Student: The target is a grass chitinase, and the binder is a nanobody. Which surface does it cover?

Target: MDGASKNYYCKDNMQWPCQPGKQYYGRGPLQISWNYNYGPAGMDIGFDGLRNPEKVAQDATVSFKTTLWFWMKNFGVNPGSNDLSC

Starting nanobody: QVQLQESGGGLVQAGGSLRLSCAKSGRGFRTLVLGWFRQAPGKEREFVAAILLDIGLTNYADSVKGRFTILRDKGMNTAYLQMNSLEPEDTAVYYCAALGISRSTGRVSIFWGQGTQVTVSS

This is the structural model for those sequences.
Amino acid sequence: MDGASKNYYCKDNMQWPCQPGKQYYGRGPLQISWNYNYGPAGMDIGFDGLRNPEKVAQDATVSFKTTLWFWMKNFGVNPGSNDLSC
Amino acid sequence: QVQLQESGGGLVQAGGSLRLSCAKSGRGFRTLVLGWFRQAPGKEREFVAAILLDIGLTNYADSVKGRFTILRDKGMNTAYLQMNSLEPEDTAVYYCAALGISRSTGRVSIFWGQGTQVTVSS
Repeated sequence: MDGASKNYYCKDNMQWPCQPGKQYYGRGPLQISWNYNYGPAGMDIGFDGLRNPEKVAQDATVSFKTTLWFWMKNFGVNPGSNDLSC
Repeated sequence: QVQLQESGGGLVQAGGSLRLSCAKSGRGFRTLVLGWFRQAPGKEREFVAAILLDIGLTNYADSVKGRFTILRDKGMNTAYLQMNSLEPEDTAVYYCAALGISRSTGRVSIFWGQGTQVTVSS
């Protein structure tokens, strides 16, 4: 059994532990996924990304800020990357 | 194909103001977000401001809140960055950026302009 569950998008992580019954599947325009993205995104933006991952799809402000966070962390500083393939 | 062209940069005294413009051209994408990033010499590119075009929600880096304002044209092809109370630390190349969805494939893409220099002297 690996430390990840593909149905829950949960990987063993001491810093960003998955919460019971929560799923970290792709949400928002950039399809932010996994506990280790929801956790730090939530900390930086000001919501509990591990306990309330659903806010990324339900709250327009949270969705927008999470998109910008993911952009900056993963793609916004790389000028050669113009396509975000799923 | 989307192209972004920045203008409005230049040299300004500390405490002064500048307005940057970003003109979007091309088609085939629905643009969701327009924004501004900047890169000072020897530093990583950092987020400055962005606007969600359909509903007008804005977001700003803490270092520019209250001094910079992002605006959009009603035609949705131009974004502006009004920069007030400029400080020497605001000196950087400013890049316009767009997040768009392909109308034909649904793929999400990020588009970057070539940058415009802003220099704030003491």

Tutor: A largely hydrophobic helical face, including the target's F64, L68, W71 and M72, with loops around P29, L30 and P79 beside it. Numbering runs sequentially along each chain, not by an antibody scheme. All structures and binding outcomes here are predictions from a modeled interface, not measurements.

Student: For the first round, does the binder substitution L32->N give the target a stronger partner?

Tutor: No, a weaker one is predicted. L32 in CDR1 rests against the target's P29, and with asparagine no reliable pose emerges. A polar amide probably suits that nonpolar ring poorly.

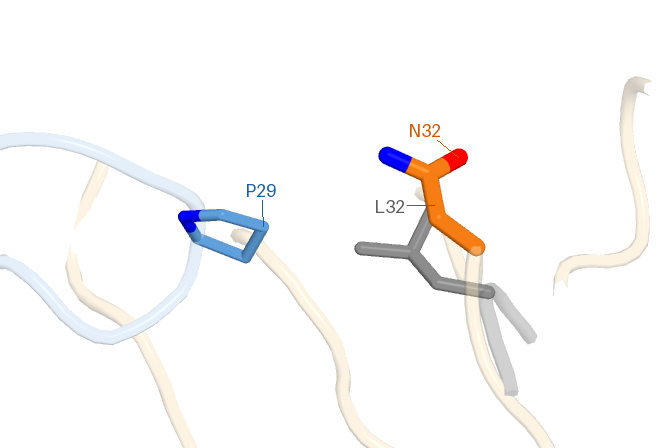
L32->N beside the target's P29, with the old side chain gray, the new one orange and target residues blue. Each close-up shows one of several predicted models, with close polar atoms joined by dashes; the text counts only contacts that most of the models share.

Student: How would you classify L57->P, A97->F and S109->H together?

Tutor: As strongly affinity-reducing, by prediction. L57 in CDR2 meets the target's A60 and F64, while in CDR3, A97 meets its W71 and S109 grazes its loop around D83. The variant has no dependable placement. Proline could distort CDR2, or phenylalanine could crowd the tryptophan, but the effects can't be separated.

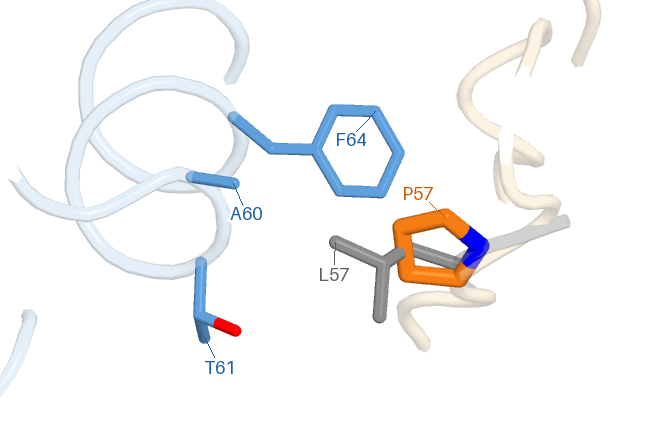
L57->P laid onto the earlier pose, with the target's A60, T61 and F64.

Student: How does L99->N affect the binder?

Tutor: It probably underperforms the parent sequence. L99 in CDR3 lies against both L30 and W71 of the target. The asparagine variant's pose is uncertain, which suggests this spot needs hydrophobic packing.

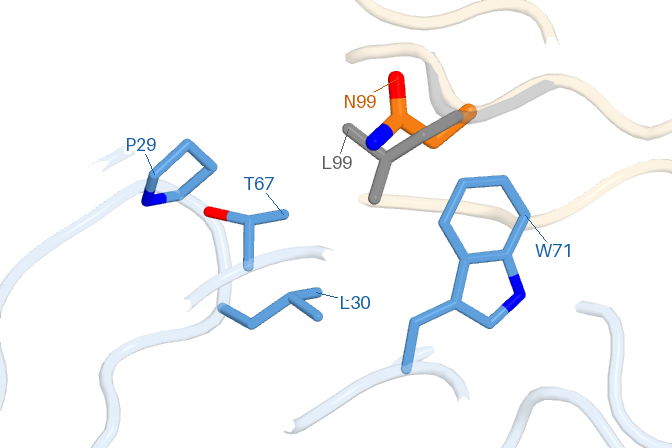
L99->N laid onto the earlier pose, with the target's P29, L30, T67 and W71.

Student: Would L52->A, A97->W and V108->A make a stronger or weaker binder?

Tutor: Much weaker, the model predicts, with no trustworthy pose. The substitutions trim L52 against the target's F64, trim V108 against its L30 and L84, and put a large ring against its W71. Crowding at binder position 97 is again plausible, though unproven.

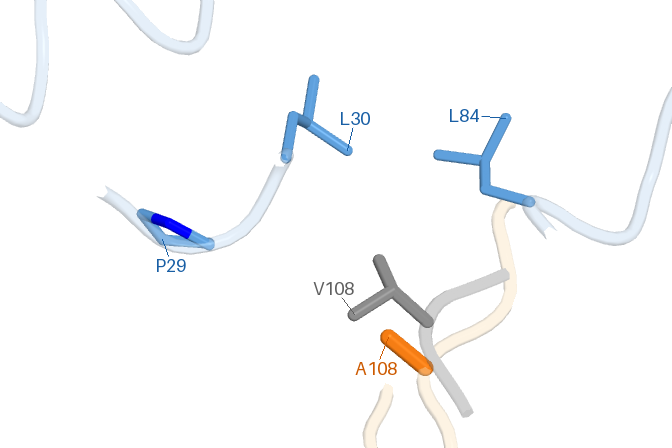
V108->A laid onto the earlier pose, with the target's P29, L30 and L84.

Student: Does I110->T give the target a stronger partner?

Tutor: Yes, a stronger one is predicted. I110 in CDR3 packs against the target's W71 and L84 and forms a backbone hydrogen bond with its N82. Threonine keeps only the W71 packing but adds a hydrogen bond to that residue, while the binder's F47 loses the target's L68. The new bond may outweigh those losses. This becomes the parent sequence.

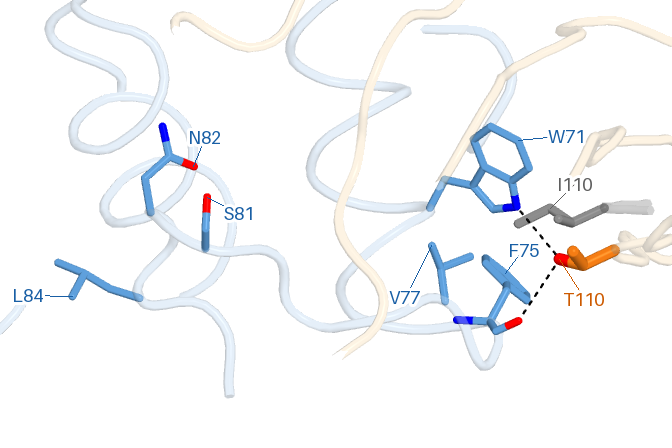
I110->T with the target's W71, F75, N82 and L84.

Student: How would you classify I51->R with N59->H?

Tutor: As strongly affinity-reducing in the model. In CDR2, I51 only brushes the target's F64, and N59 lies against its L68. The variant finds no convincing pose. Position 51 usually faces a nanobody's core, so arginine might disturb the fold, though histidine could also be responsible.

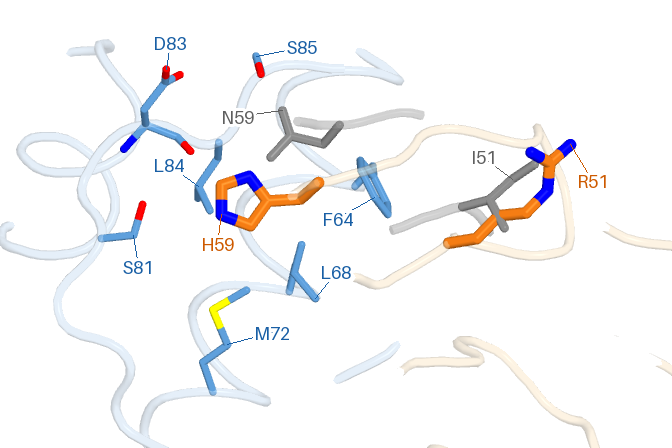
I51->R and N59->H, with target residues including F64, L68 and M72.

Student: What do L32->M, L99->M and I101->S do together?

Tutor: They probably leave the binder far behind the parent sequence. L32 and, faintly, I101 in CDR3 touch the target's P29, while L99 meets its L30 and W71. Placement becomes unreliable. Flexible methionines and a small serine may fit this patch less snugly.

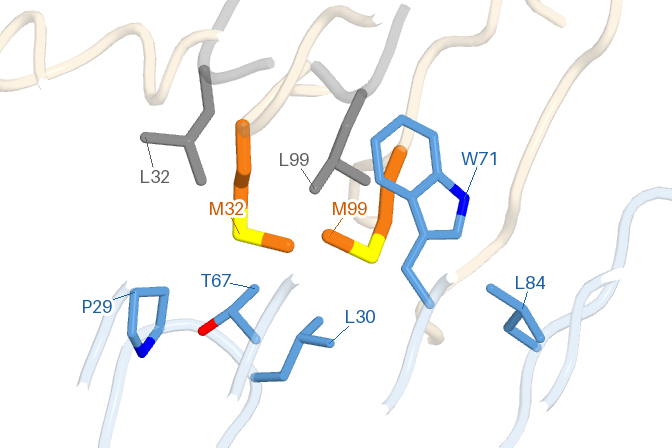
L32->M and L99->M with the target's P29, L30 and W71.

Student: Would V33->I with V108->A be stronger or weaker?

Tutor: Stronger, by prediction. In CDR1, isoleucine keeps valine's contacts with the target's F64 and W71 and also reaches its L68. Alanine at 108 barely reaches the target's L30 and F75, where valine sat firmly. The binder's F37 also gains the target's G76, and its N59 gains F64. Fuller packing on the helix is a plausible cause, though neither substitution is isolated. Both enter the parent sequence.

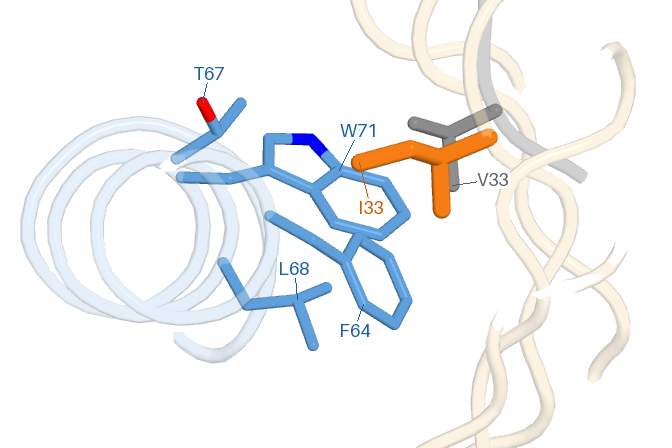
V33->I with the target's F64, T67, L68 and W71.

Student: Does I33->L give the target a stronger partner?

Tutor: No, the prediction is a weaker one. Leucine keeps the target's F64 and W71 but loses its L68. The two side chains are isomers, so isoleucine's branching near the backbone seems to be what fits.

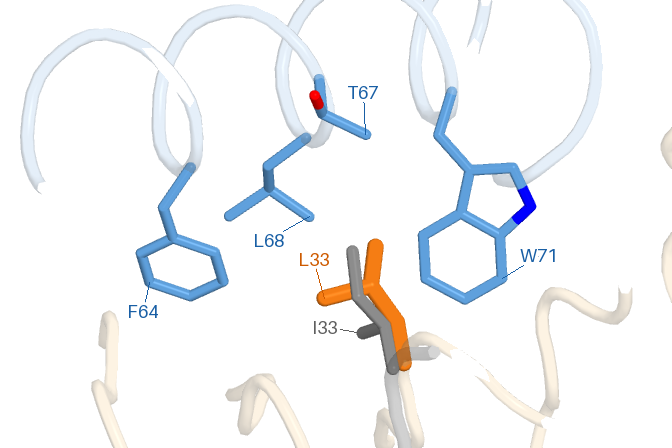
I33->L with the target's F64, T67, L68 and W71.

Student: How would you classify I55->T, T58->N and I101->S?

Tutor: As affinity-reducing in the model. The binder's I55 and I101 lose their faint touches on the target's A60 and P29, while position 58 still grazes its F64. The binder's F37 also loses the target's M72. Small hydrophobic losses may add up.

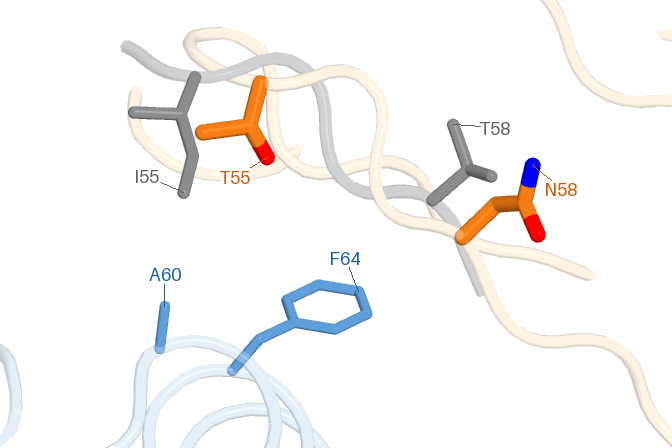
I55->T and T58->N with the target's A60 and F64.

Student: How does L99->I with A108->R compare?

Tutor: It probably underperforms the parent sequence by a wide margin. Isoleucine still meets the target's L30 and W71. Arginine reaches further than alanine, packing along the target's P29, L30 and Q31 and hydrogen-bonding to the P29 backbone. But among other shifts, the binder's T110 loses its hydrogen bond to the target's W71 and its contact with F75. The new contacts apparently don't compensate.

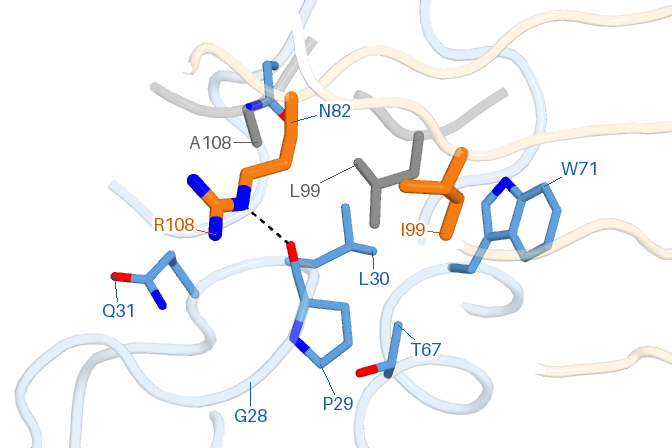
L99->I and A108->R with the target's P29, L30, Q31 and W71.

Student: Would A97->D be stronger or weaker?

Tutor: Weaker, according to the model. Aspartate touches the target's W71 as alanine does, but the binder's T110 loses its hydrogen bond there, even as I33 gains the target's T67. A bulkier, charged group is probably hard to accommodate against that ring.

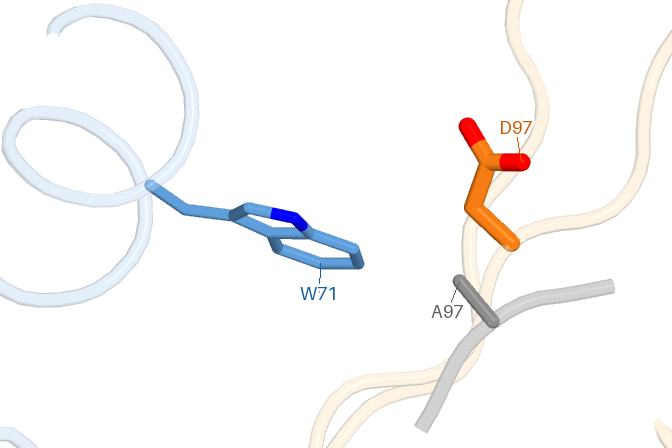
A97->D with the target's W71.

Student: Do L32->I, L52->D and L53->W give the target a stronger partner?

Tutor: Yes, a stronger one is predicted. Position 32 still meets the target's P29, position 52 still meets its F64, and position 53 has no lasting contact before or after. The binder's I33, A108 and W112 gain the target's T67, F75 and V77, respectively, while F37 and T110 lose its G76 and F75. These contacts don't clearly explain the improvement. All three join the parent sequence.

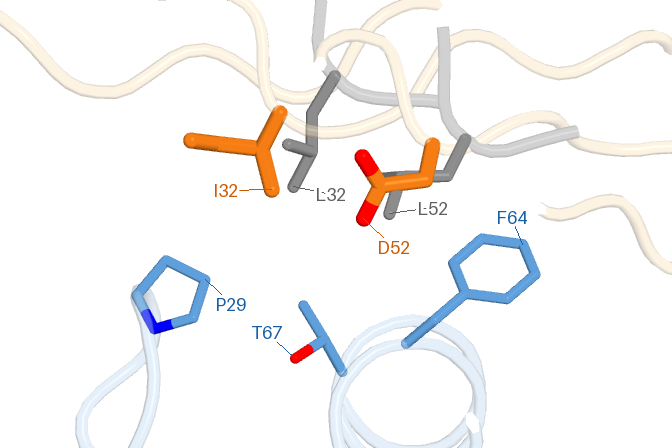
L32->I and L52->D with the target's P29, F64 and T67.

Student: How would you classify D52->L with T110->I?

Tutor: As affinity-reducing, by prediction. The pose shifts. Leucine still meets the target's F64, and isoleucine recovers its L84 and the backbone bond with its N82, but the hydrogen bond to its W71 disappears. That fits the earlier gain from threonine, although position 52 may contribute.

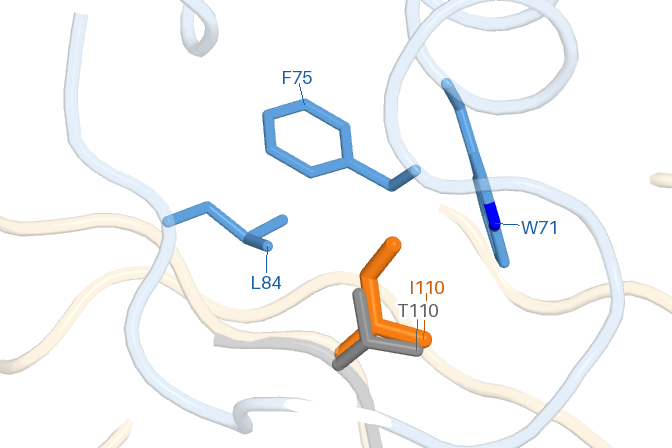
T110->I, with the old binder laid onto the new pose, beside the target's W71, F75 and L84.

Student: How does T58->F affect the binder?

Tutor: It probably matches the parent sequence, which keeps threonine. Either side chain only skims the target's F64, so the added ring seems to find little to pack against.

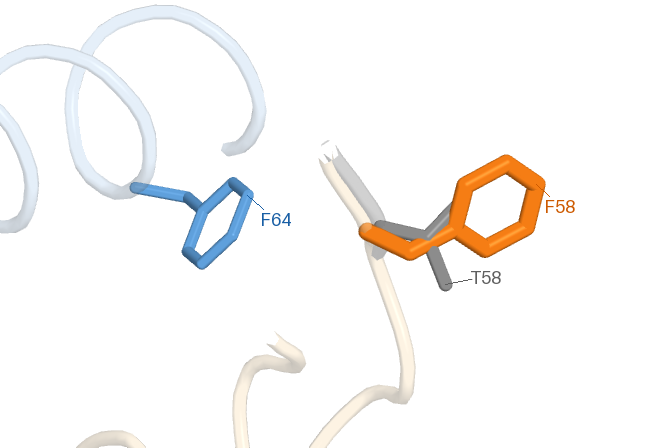
T58->F with the target's F64.

Student: Would I33->W with L57->W be stronger or weaker?

Tutor: Far weaker, the model predicts. I33 fits against the target's F64, T67, L68 and W71, and L57 against its A60, T61 and F64. With the tryptophans there is no credible pose, perhaps because one or both overfill the space along the helix.

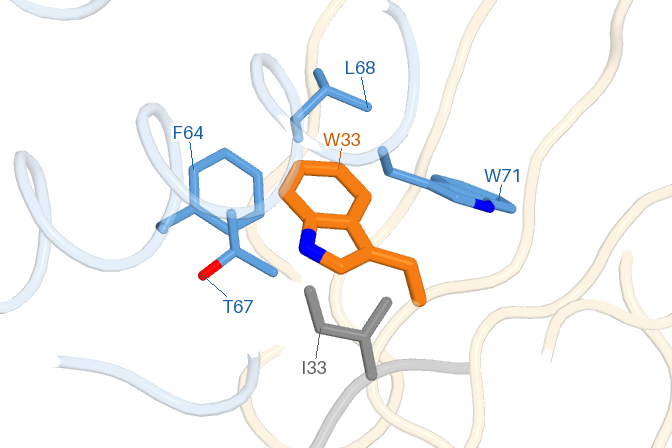
I33->W with the target's F64, T67, L68 and W71.

Student: Do D52->L, L99->W and I101->L give the target a stronger partner?

Tutor: No, a much weaker one is predicted, with an uncertain pose. In the parent sequence, D52 meets the target's F64, L99 its L30 and W71, and I101 its P29. Tryptophan may be too large at 99, but the other substitutions could share the blame.

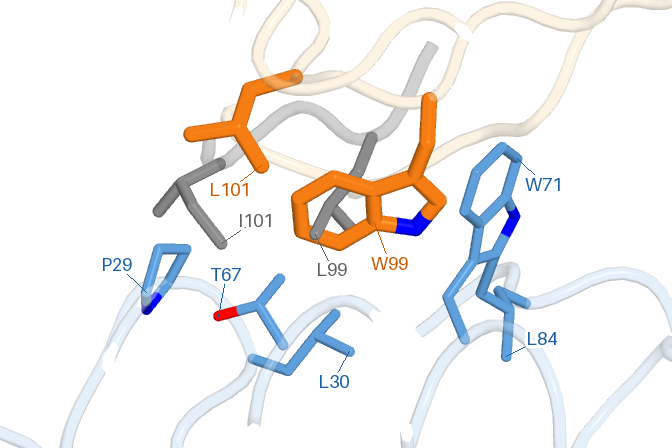
L99->W and I101->L with the target's P29, L30 and W71.

Student: How would you classify A98->S?

Tutor: As neutral in the model. Alanine and serine at this CDR3 position both scarcely reach the target's W71, so the hydroxyl seems to add little. Alanine stays.

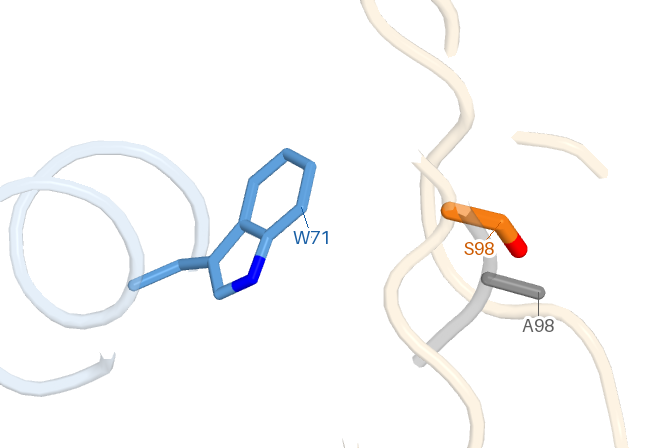
A98->S with the target's W71.

Student: Which design comes out best overall?

Tutor: The one carrying L32->I, V33->I, L52->D, L53->W, V108->A and I110->T. It is predicted to bind far better than the start, with a confidently modeled interface.

Final nanobody: QVQLQESGGGLVQAGGSLRLSCAKSGRGFRTIILGWFRQAPGKEREFVAAIDWDIGLTNYADSVKGRFTILRDKGMNTAYLQMNSLEPEDTAVYYCAALGISRSTGRASTFWGQGTQVTVSS

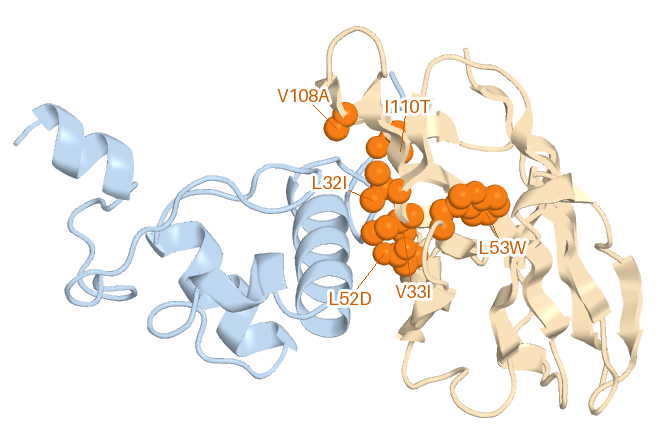
The final complex, with the target pale blue, the binder pale orange and side chains that differ from the start as orange spheres.

Student: What does this target want from a binder?

Tutor: The predictions favor close packing around the target's W71, with a small alanine at binder position 97, leucine at 99 and a hydrogen-bonding threonine at 110. They favor isoleucine at 33, spanning the target's F64, T67, L68 and W71, and branched hydrophobic side chains at 32 and 101 against its P29. The binder's L57 and framework residues F37 and F47 cover more of the helical face, while positions 58 and 98 tolerate the changes tried.

The predictions disfavor asparagine at binder positions 32 or 99, aspartate at 97 and leucine at 33. Large aromatics at 33, 57, 97 or 99 and arginine at 51 or 108 also look risky, though they appear only alongside other substitutions.